# Tuning a nanobody against an Arthrobacter HPr protein

The target is an HPr family phosphocarrier protein from an unclassified Arthrobacter, and the sequence used may represent just one domain. The binder is a nanobody.

Target sequence: MYTRKATVAASVGLHARPAAVFVRAVNQTGLPVTLTKDGTAIVDGRSLLEVMSADFRHGTVVEIAVGTCDADEKAIRKAVDHLADLLHTDLTDPS

Starting nanobody: QVQLVESGGGLVQAGASLRLSCAASGSIETYKIWSMGWYRQAPGKQRELVAAIIVEINLINYADSVKGRFTISRDRAKNMVYLQMNSLKPEDTAVYYCNFLLRYGKRMTFSWGQGTQVTVSS

The two are predicted to dock like this:
Amino acid sequence: MYTRKATVAASVGLHARPAAVFVRAVNQTGLPVTLTKDGTAIVDGRSLLEVMSADFRHGTVVEIAVGTCDADEKAIRKAVDHLADLLHTDLTDPS
Amino acid sequence: QVQLVESGGGLVQAGASLRLSCAASGSIETYKIWSMGWYRQAPGKQRELVAAIIVEINLINYADSVKGRFTISRDRAKNMVYLQMNSLKPEDTAVYYCNFLLRYGKRMTFSWGQGTQVTVSS
Repeated sequence: MYTRKATVAASVGLHARPAAVFVRAVNQTGLPVTLTKDGTAIVDGRSLLEVMSADFRHGTVVEIAVGTCDADEKAIRKAVDHLADLLHTDLTDPS
Repeated sequence: QVQLVESGGGLVQAGASLRLSCAASGSIETYKIWSMGWYRQAPGKQRELVAAIIVEINLINYADSVKGRFTISRDRAKNMVYLQMNSLKPEDTAVYYCNFLLRYGKRMTFSWGQGTQVTVSS
């Protein structure tokens, strides 16, 4: 199974607007994206509530994976890499 | 700043087709486009994803309710995104919004259009 680690760059962590931007990007993939940190409980990346409740703070290393689905492996790898790159940005809404 | 303008909405009968277009203007060339998408909002409902293209990886996703009927496409040279809507149903009645996710350096922002009304009568 392809996974990737990424460090949360947003200064406020994955809360409020950064969380909303990230979850929107996850939902645009149409894939069952999961997030974990330090081997703790698996977080559903499609759920804004779960992402905010997991408290992914600035500097947290998050492991991104995709659960069971019928998408091809190459598309999964590209989506995971794309979302990892997104975590390395300062996720904001337009003013 | 980036401005998005939707067009192509209207009133049609069930079974008909419509093609929505979204044009980006303003300082669009200063951004890297990460995704382009269509959302819709029916009266009394929350805005929902209809279709999206994740540009750099060319990943296309559709909501289950429109698979096989709707097709998203883009014109890279003109920074346009389209939604071809076939076999329209009364349930497709909504305001349709265009959305771009844009990157400038380390910042991510998104832009929304004003929306275009699609009304499908039985």

Residues are numbered sequentially along each chain, not by an antibody scheme. The site on the target includes two helical stretches, one spanning Val21 to Thr29 and the other Ala75 to Leu86, along with loop residues Gly30 and Thr89 to Pro94.

All structures and binding outcomes here are computed predictions, not experimental measurements. Each round makes one substitution in the current lead, the best design so far, and is judged against it.

Round 1. Isoleucine in place of Leu59, in the nanobody's CDR2, is expected to leave affinity about the same. Leucine rests against target Thr29, whereas isoleucine reaches target Ala79. The two side chains match in size and hydrophobicity, so one small contact seems to stand in for another. The starting design remains the current lead.

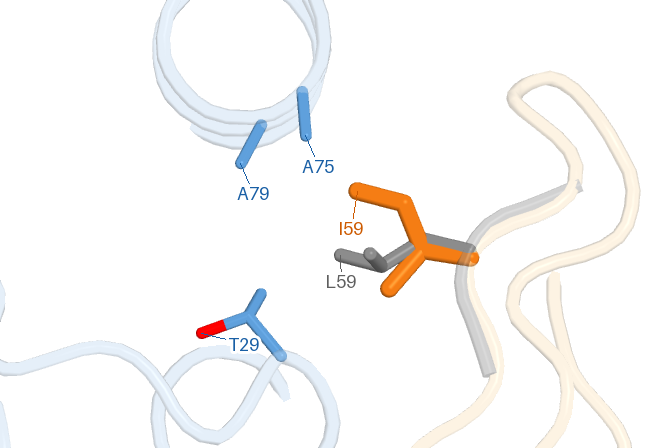
Isoleucine (orange) in place of Leu59 (gray), with target residues Thr29, Ala75 and Ala79 (blue). The close-ups each come from a single predicted structure, whose polar contacts are dashed; only those that persist from model to model count as bonds in the text.

Round 2. With lysine in place of Phe110 in CDR3, affinity is expected to fall sharply. The phenyl ring lies against target Val21 and Arg24, while the lysine variant yields no reliable binding pose. A flexible, positively charged chain is probably a poor replacement for a flat ring beside a valine and an arginine. Phe110 stays.

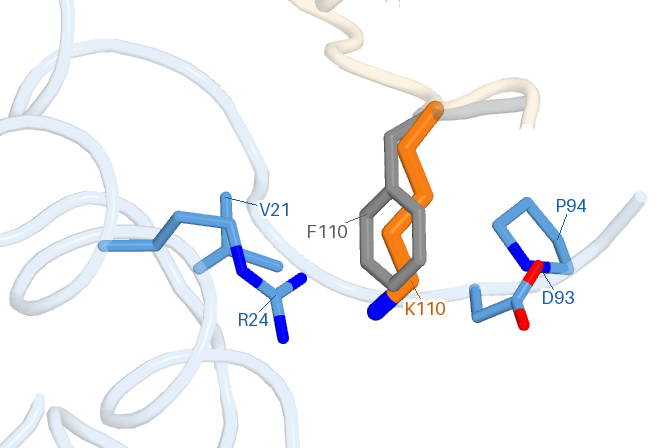
Lysine in place of Phe110, with target Val21, Arg24, Asp93 and Pro94.

Round 3. Alanine in place of Ser35 in CDR1 is expected to reduce affinity greatly. Serine hydrogen-bonds to target Gln28, which alanine only grazes, and nanobody Ile57 also loses contact with target His82. Since the substitution removes just a hydroxyl, that hydrogen bond appears important. Serine is kept.

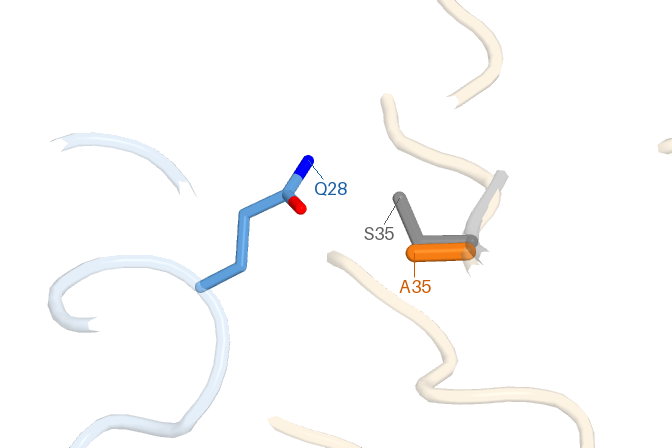
Alanine in place of Ser35, with target Gln28.

Round 4. Phenylalanine in place of Leu59 is expected to reduce affinity. The ring preserves the contact with target Thr29 and extends to target Ala75, but touching more of the target does not guarantee a better fit. A rigid aromatic group may suit this spot less well than a branched aliphatic one, and the lead is unchanged.

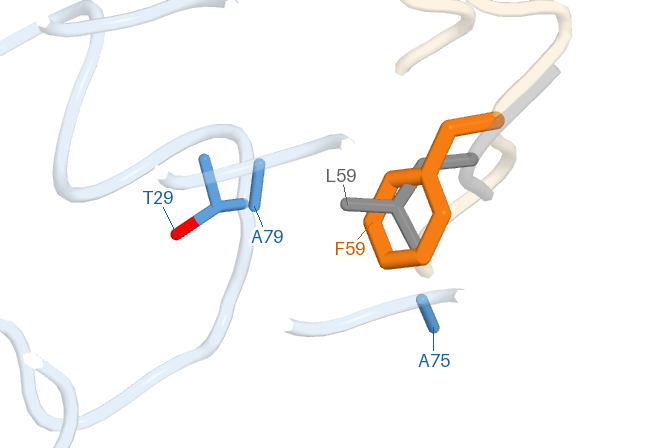
Phenylalanine in place of Leu59, with target Thr29, Ala75 and Ala79.

Round 5. Leucine in place of Ala52 in CDR2 brings a large expected loss of affinity. Alanine's methyl group sits against target Gln28, and with leucine the complex cannot be modelled with confidence. There may be too little room here for the longer side chain, so alanine remains.

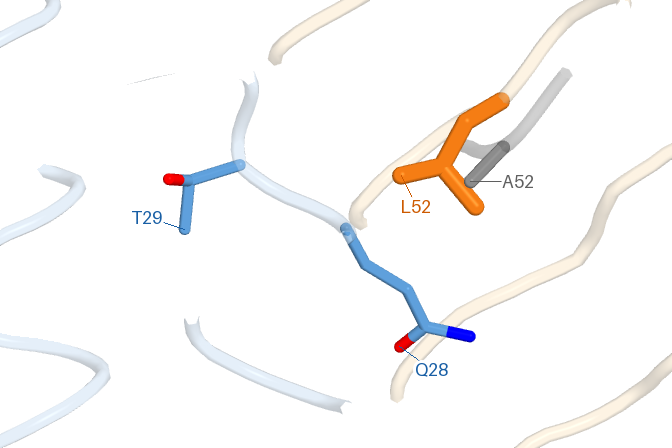
Leucine in place of Ala52, with target Gln28 and Thr29.

Round 6. Histidine in place of Phe110 is expected to reduce affinity severely. No dependable pose emerges to replace the one with phenylalanine against target Val21 and Arg24. Histidine is aromatic but smaller and more polar, which suggests that a ring alone is not enough. The substitution is dropped.

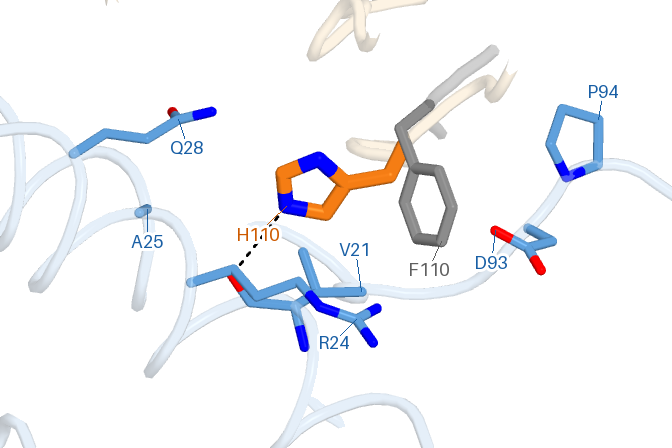
Histidine in place of Phe110, with target Val21, Arg24, Ala25, Gln28, Asp93 and Pro94.

Round 7. Alanine in place of Leu59 lowers the expected affinity. The short side chain gives up target Thr29 and finds no lasting contact of its own. Elsewhere, nanobody Thr109 gains a hydrogen bond to target Asp93, which apparently does not make up for the lost packing. Leucine is retained.

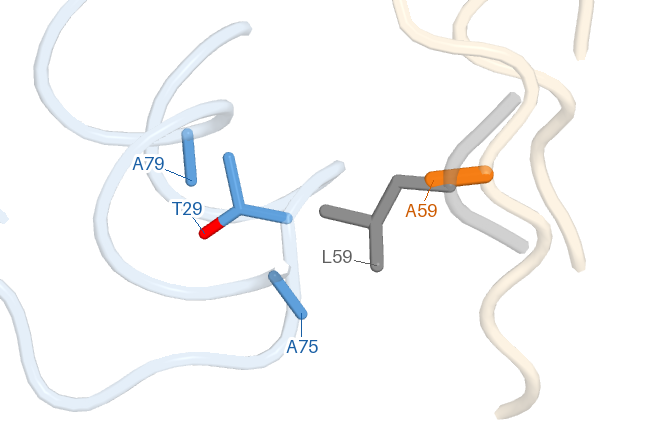
Alanine in place of Leu59, with target Thr29, Ala75 and Ala79.

Round 8. Asparagine in place of Leu101 in CDR3 is expected to reduce affinity markedly. Leucine has no consistent target contact, and asparagine only brushes target Arg24 and Gln28. Meanwhile nanobody Trp34 gains target Ala25 and loses target Asp85. That shift suggests that the hydrophobic leucine helps position its neighbours, a job a polar amide may do poorly. Leu101 stays.

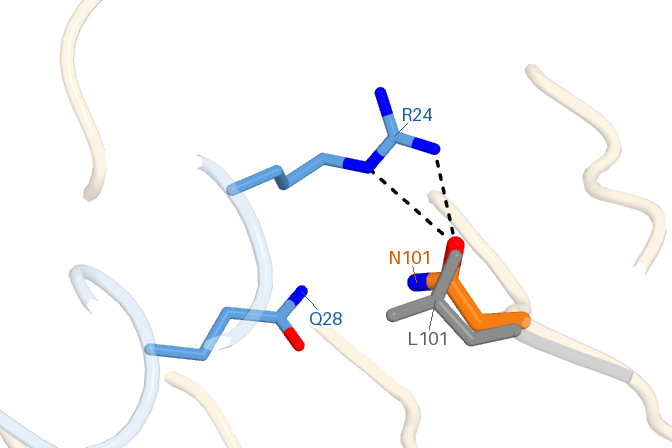
Asparagine in place of Leu101, with target Arg24 and Gln28.

Round 9. For leucine in place of Ile57 in CDR2, a drop in affinity is expected. Both residues pack against target Lys78, Ala79 and His82, but in the variant nanobody Trp34 loses target Asp85 and Leu86. Moving the side chain's branch point may alter how the nanobody sits along this helix. The lead keeps isoleucine.

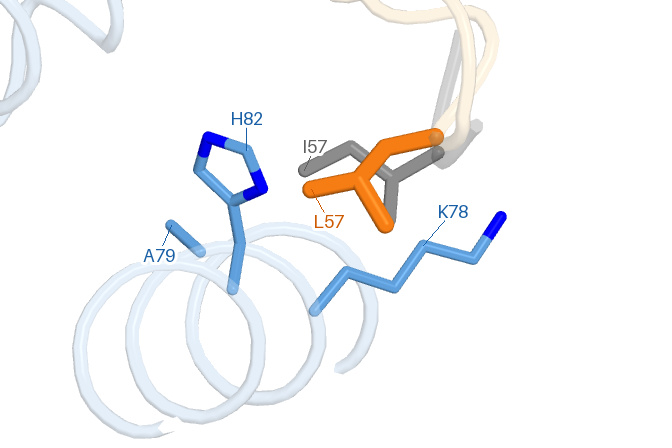
Leucine in place of Ile57, with target Lys78, Ala79 and His82.

Round 10. Tryptophan in place of Arg103 in CDR3 is expected to reduce affinity substantially. The indole packs against target Thr89, which arginine hardly reaches. However, nanobody Met108 loses Thr89, and nanobody Trp34 leaves target Asp85 and Leu86 while picking up Ala25. The bulky ring seems to win its contact by displacing others, and it is not adopted.

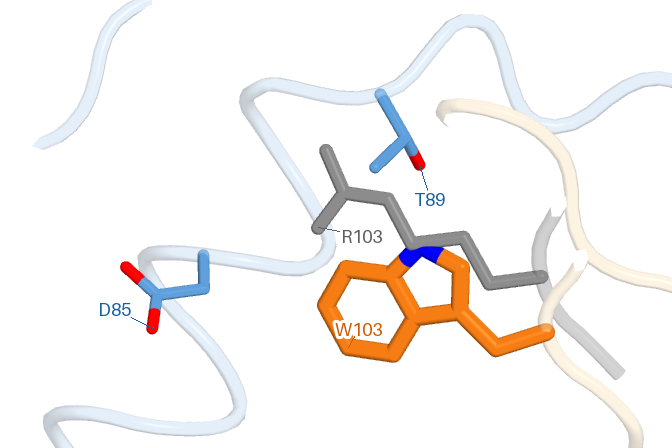
Tryptophan in place of Arg103, with target Asp85 and Thr89.

Round 11. Arginine in place of Leu101 carries a steep expected loss of affinity. Although leucine makes no stable contact with the target, the arginine variant has no trustworthy pose. As with asparagine, a polar side chain may undo the hydrophobic support that leucine provides. The lead stands.

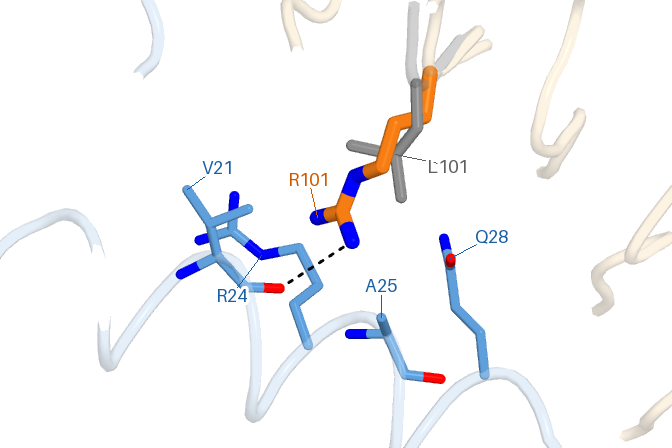
Arginine in place of Leu101, with target Val21, Arg24, Ala25 and Gln28.

Round 12. Glycine in place of Leu59 is expected to reduce affinity drastically. The side chain that meets target Thr29 is gone, and the binding pose becomes uncertain. Glycine may also loosen the backbone, which would explain why it fares worse than alanine. Leucine stays, with only the similarly sized isoleucine matching it.

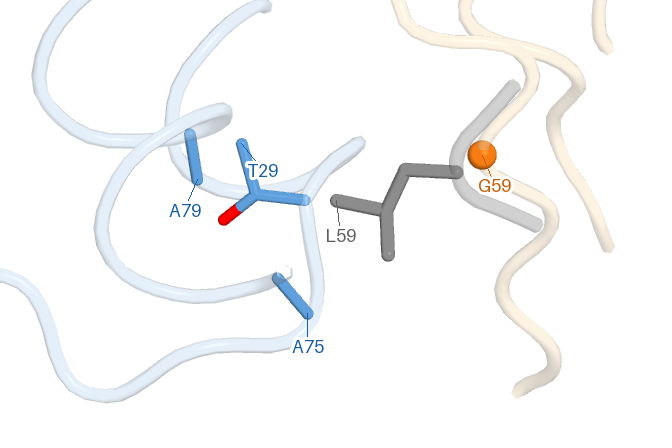
Glycine in place of Leu59, with target Thr29, Ala75 and Ala79.

Round 13. Serine in place of Thr109 in CDR3 is expected to enhance affinity. Threonine packs against target Pro94, while serine meets Thr92 and Asp93 as well. Shedding a methyl group while keeping the hydroxyl plausibly lets CDR3 lie closer to the target's loop. This variant becomes the current lead.

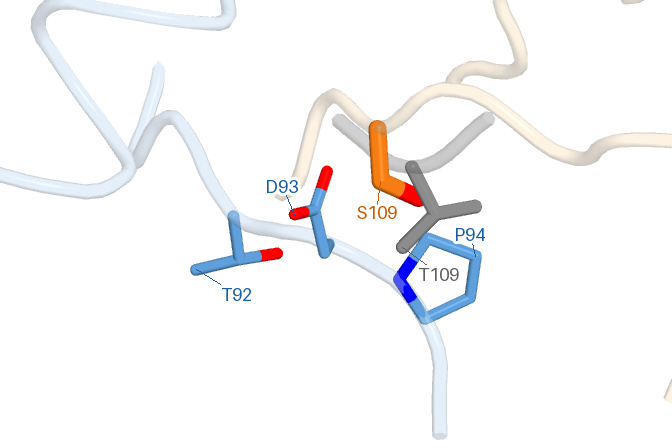
Serine in place of Thr109, with target Thr92, Asp93 and Pro94.

Round 14. Threonine in place of Ala52 is expected to reduce affinity. It still packs against target Gln28 and adds a hydrogen bond to that residue's backbone. Nanobody Arg107 gains target Pro94, but nanobody Phe110 loses the contact it makes with Gln28 in the current lead. As with leucine, though less severely, extra bulk seems to crowd the space around the glutamine. Alanine is kept.

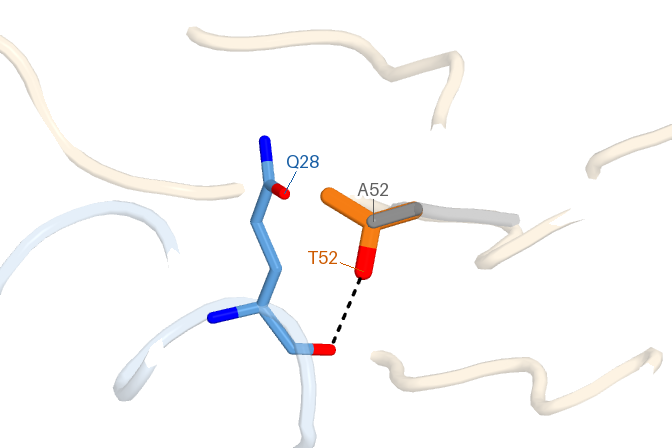
Threonine in place of Ala52, with target Gln28.

Round 15. With histidine in place of Arg107 in CDR3, the expected affinity rises. Arginine only skims target Asp90 and Thr92. Histidine packs against Asp90 and Pro94 and hydrogen-bonds to the backbone of Thr92, although nanobody Ser109 gives up Pro94. A compact polar ring appears to fit this loop better than a long charged chain, even with acidic residues nearby. His107 joins Ser109 in the current lead.

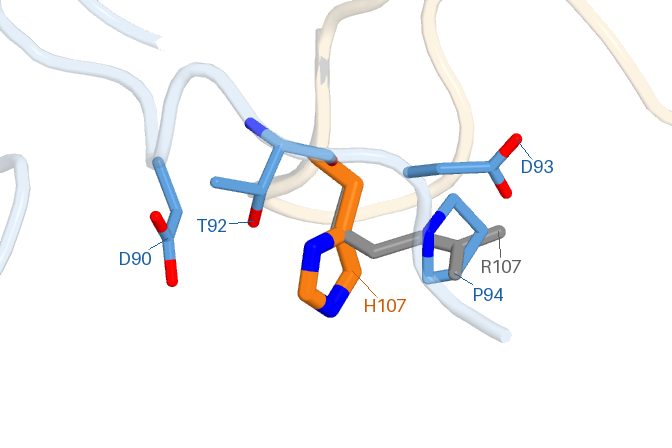
Histidine in place of Arg107, with target Asp90, Thr92, Asp93 and Pro94.

Round 16. Glycine in place of Lys106 in CDR3 makes little difference to the expected affinity. Either residue forms a main-chain hydrogen bond with the backbone of target Asp90. That bond needs no side chain, which likely explains why the lysine is dispensable. With nothing clearly gained, the lead keeps Lys106.

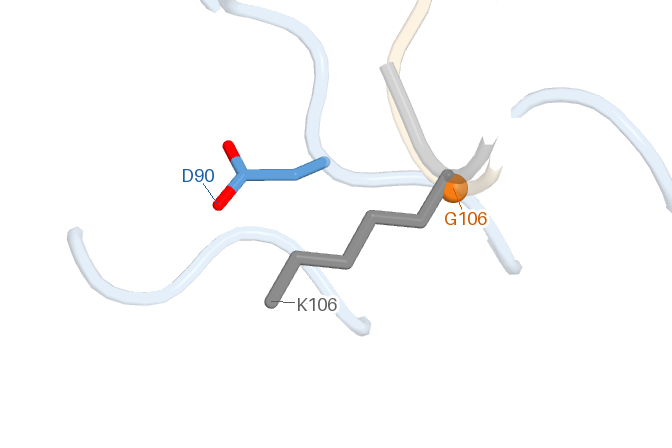
Glycine in place of Lys106, with target Asp90.

Round 17. Glutamine in place of Ile54 in CDR2 is expected to reduce affinity. Isoleucine bridges target Thr29 and His82, one from each helical stretch, whereas glutamine holds only His82. New hydrogen bonds appear, from nanobody Trp34 to His82 and between the backbones of nanobody Met108 and target Asp93. They seem not to repay the loss of the hydrophobic bridge, and Ile54 remains.

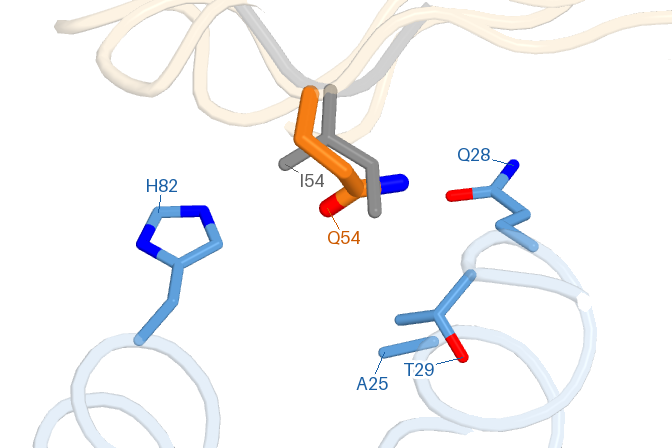
Glutamine in place of Ile54, with target Ala25, Gln28, Thr29 and His82.

Round 18. Tyrosine in place of Phe110 is expected to reduce affinity by a wide margin. In the current lead, phenylalanine packs against target Val21, Arg24 and Gln28, but tyrosine retains only Val21. Nanobody Trp34 trades target Asp85 for Ala25, nanobody Ile54 loses target His82, and nanobody Asn61 loses its hydrogen bond to the Gln28 backbone. Together with the lysine and histidine results, this suggests a snug spot that disfavors polar groups. Phenylalanine stays.

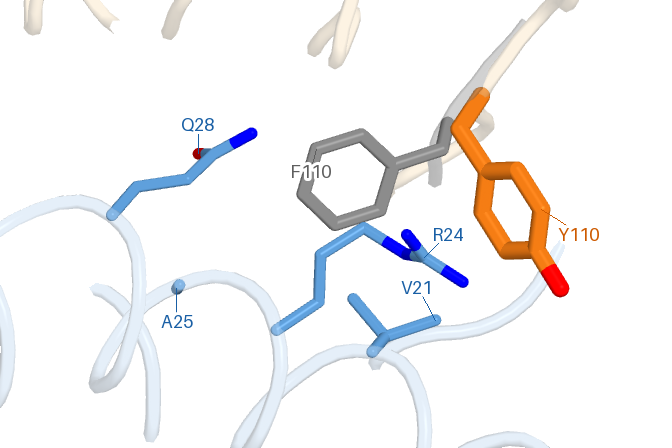
Tyrosine in place of Phe110, with target Val21, Arg24, Ala25 and Gln28.

Round 19. Alanine in place of Met108 in CDR3 is expected to enhance affinity. Methionine packs against target Leu86, Thr89 and Leu91, and alanine keeps only Thr89, while the residue's backbone hydrogen bond moves from target Asp90 to Thr92. Elsewhere, nanobody Trp34 and Arg103 now pack against Thr89, and nanobody Leu101 reaches Leu86. Removing the long side chain apparently lets these neighbours close in on the target. The substitution is carried forward.

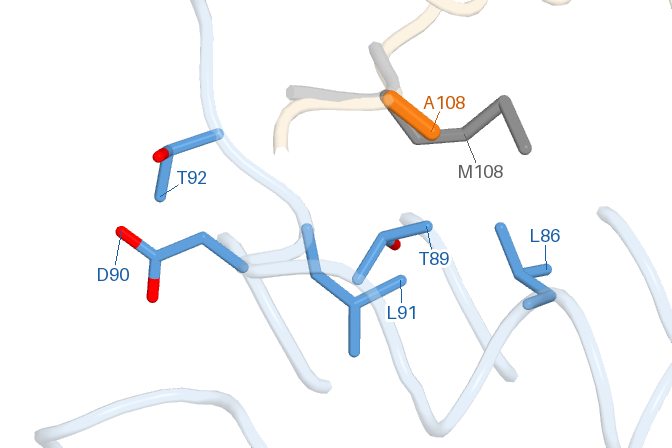
Alanine in place of Met108, with target Leu86, Thr89, Asp90, Leu91 and Thr92.

The best design overall has histidine in place of Arg107, alanine in place of Met108 and serine in place of Thr109. It is expected to have much higher affinity than the starting nanobody, and its interface is modelled with confidence.

Final nanobody: QVQLVESGGGLVQAGASLRLSCAASGSIETYKIWSMGWYRQAPGKQRELVAAIIVEINLINYADSVKGRFTISRDRAKNMVYLQMNSLKPEDTAVYYCNFLLRYGKHASFSWGQGTQVTVSS

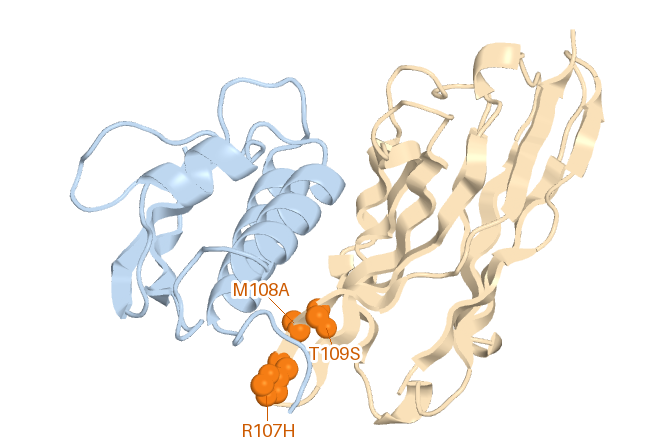
The final complex, with the target in pale blue, the nanobody in pale orange and the side chains that differ from the start as orange spheres.

On the target's first helical stretch, the predictions favor a close fit around Gln28. In the final model, nanobody Ser35, Tyr39 and Asn99 hydrogen-bond to it, and Asn61 bonds to its backbone. Binder position 35 does best with its hydroxyl, position 52 with a small alanine, and position 110 with an unmodified phenyl ring against target Val21, Arg24, Ala25 and Gln28.

Across the two helices, the predictions favor hydrophobic side chains of the right shape. These are isoleucine at binder positions 54 and 57, leucine or isoleucine at 59, and leucine at 101. Nanobody Trp34 lies along target His82, Asp85, Leu86 and Thr89, and several variants with lower expected affinity disturb its contacts.

At the target loop from Thr89 to Pro94, the predictions favor compact residues and backbone hydrogen bonds. Histidine, alanine and serine suit binder positions 107 to 109, while position 106 appears to contribute through its main chain. The changes to avoid are added bulk at 52 or 103, polar or charged groups at 54, 101 or 110, a very small or aromatic residue at 59, and any new contact that comes at the cost of the surrounding fit.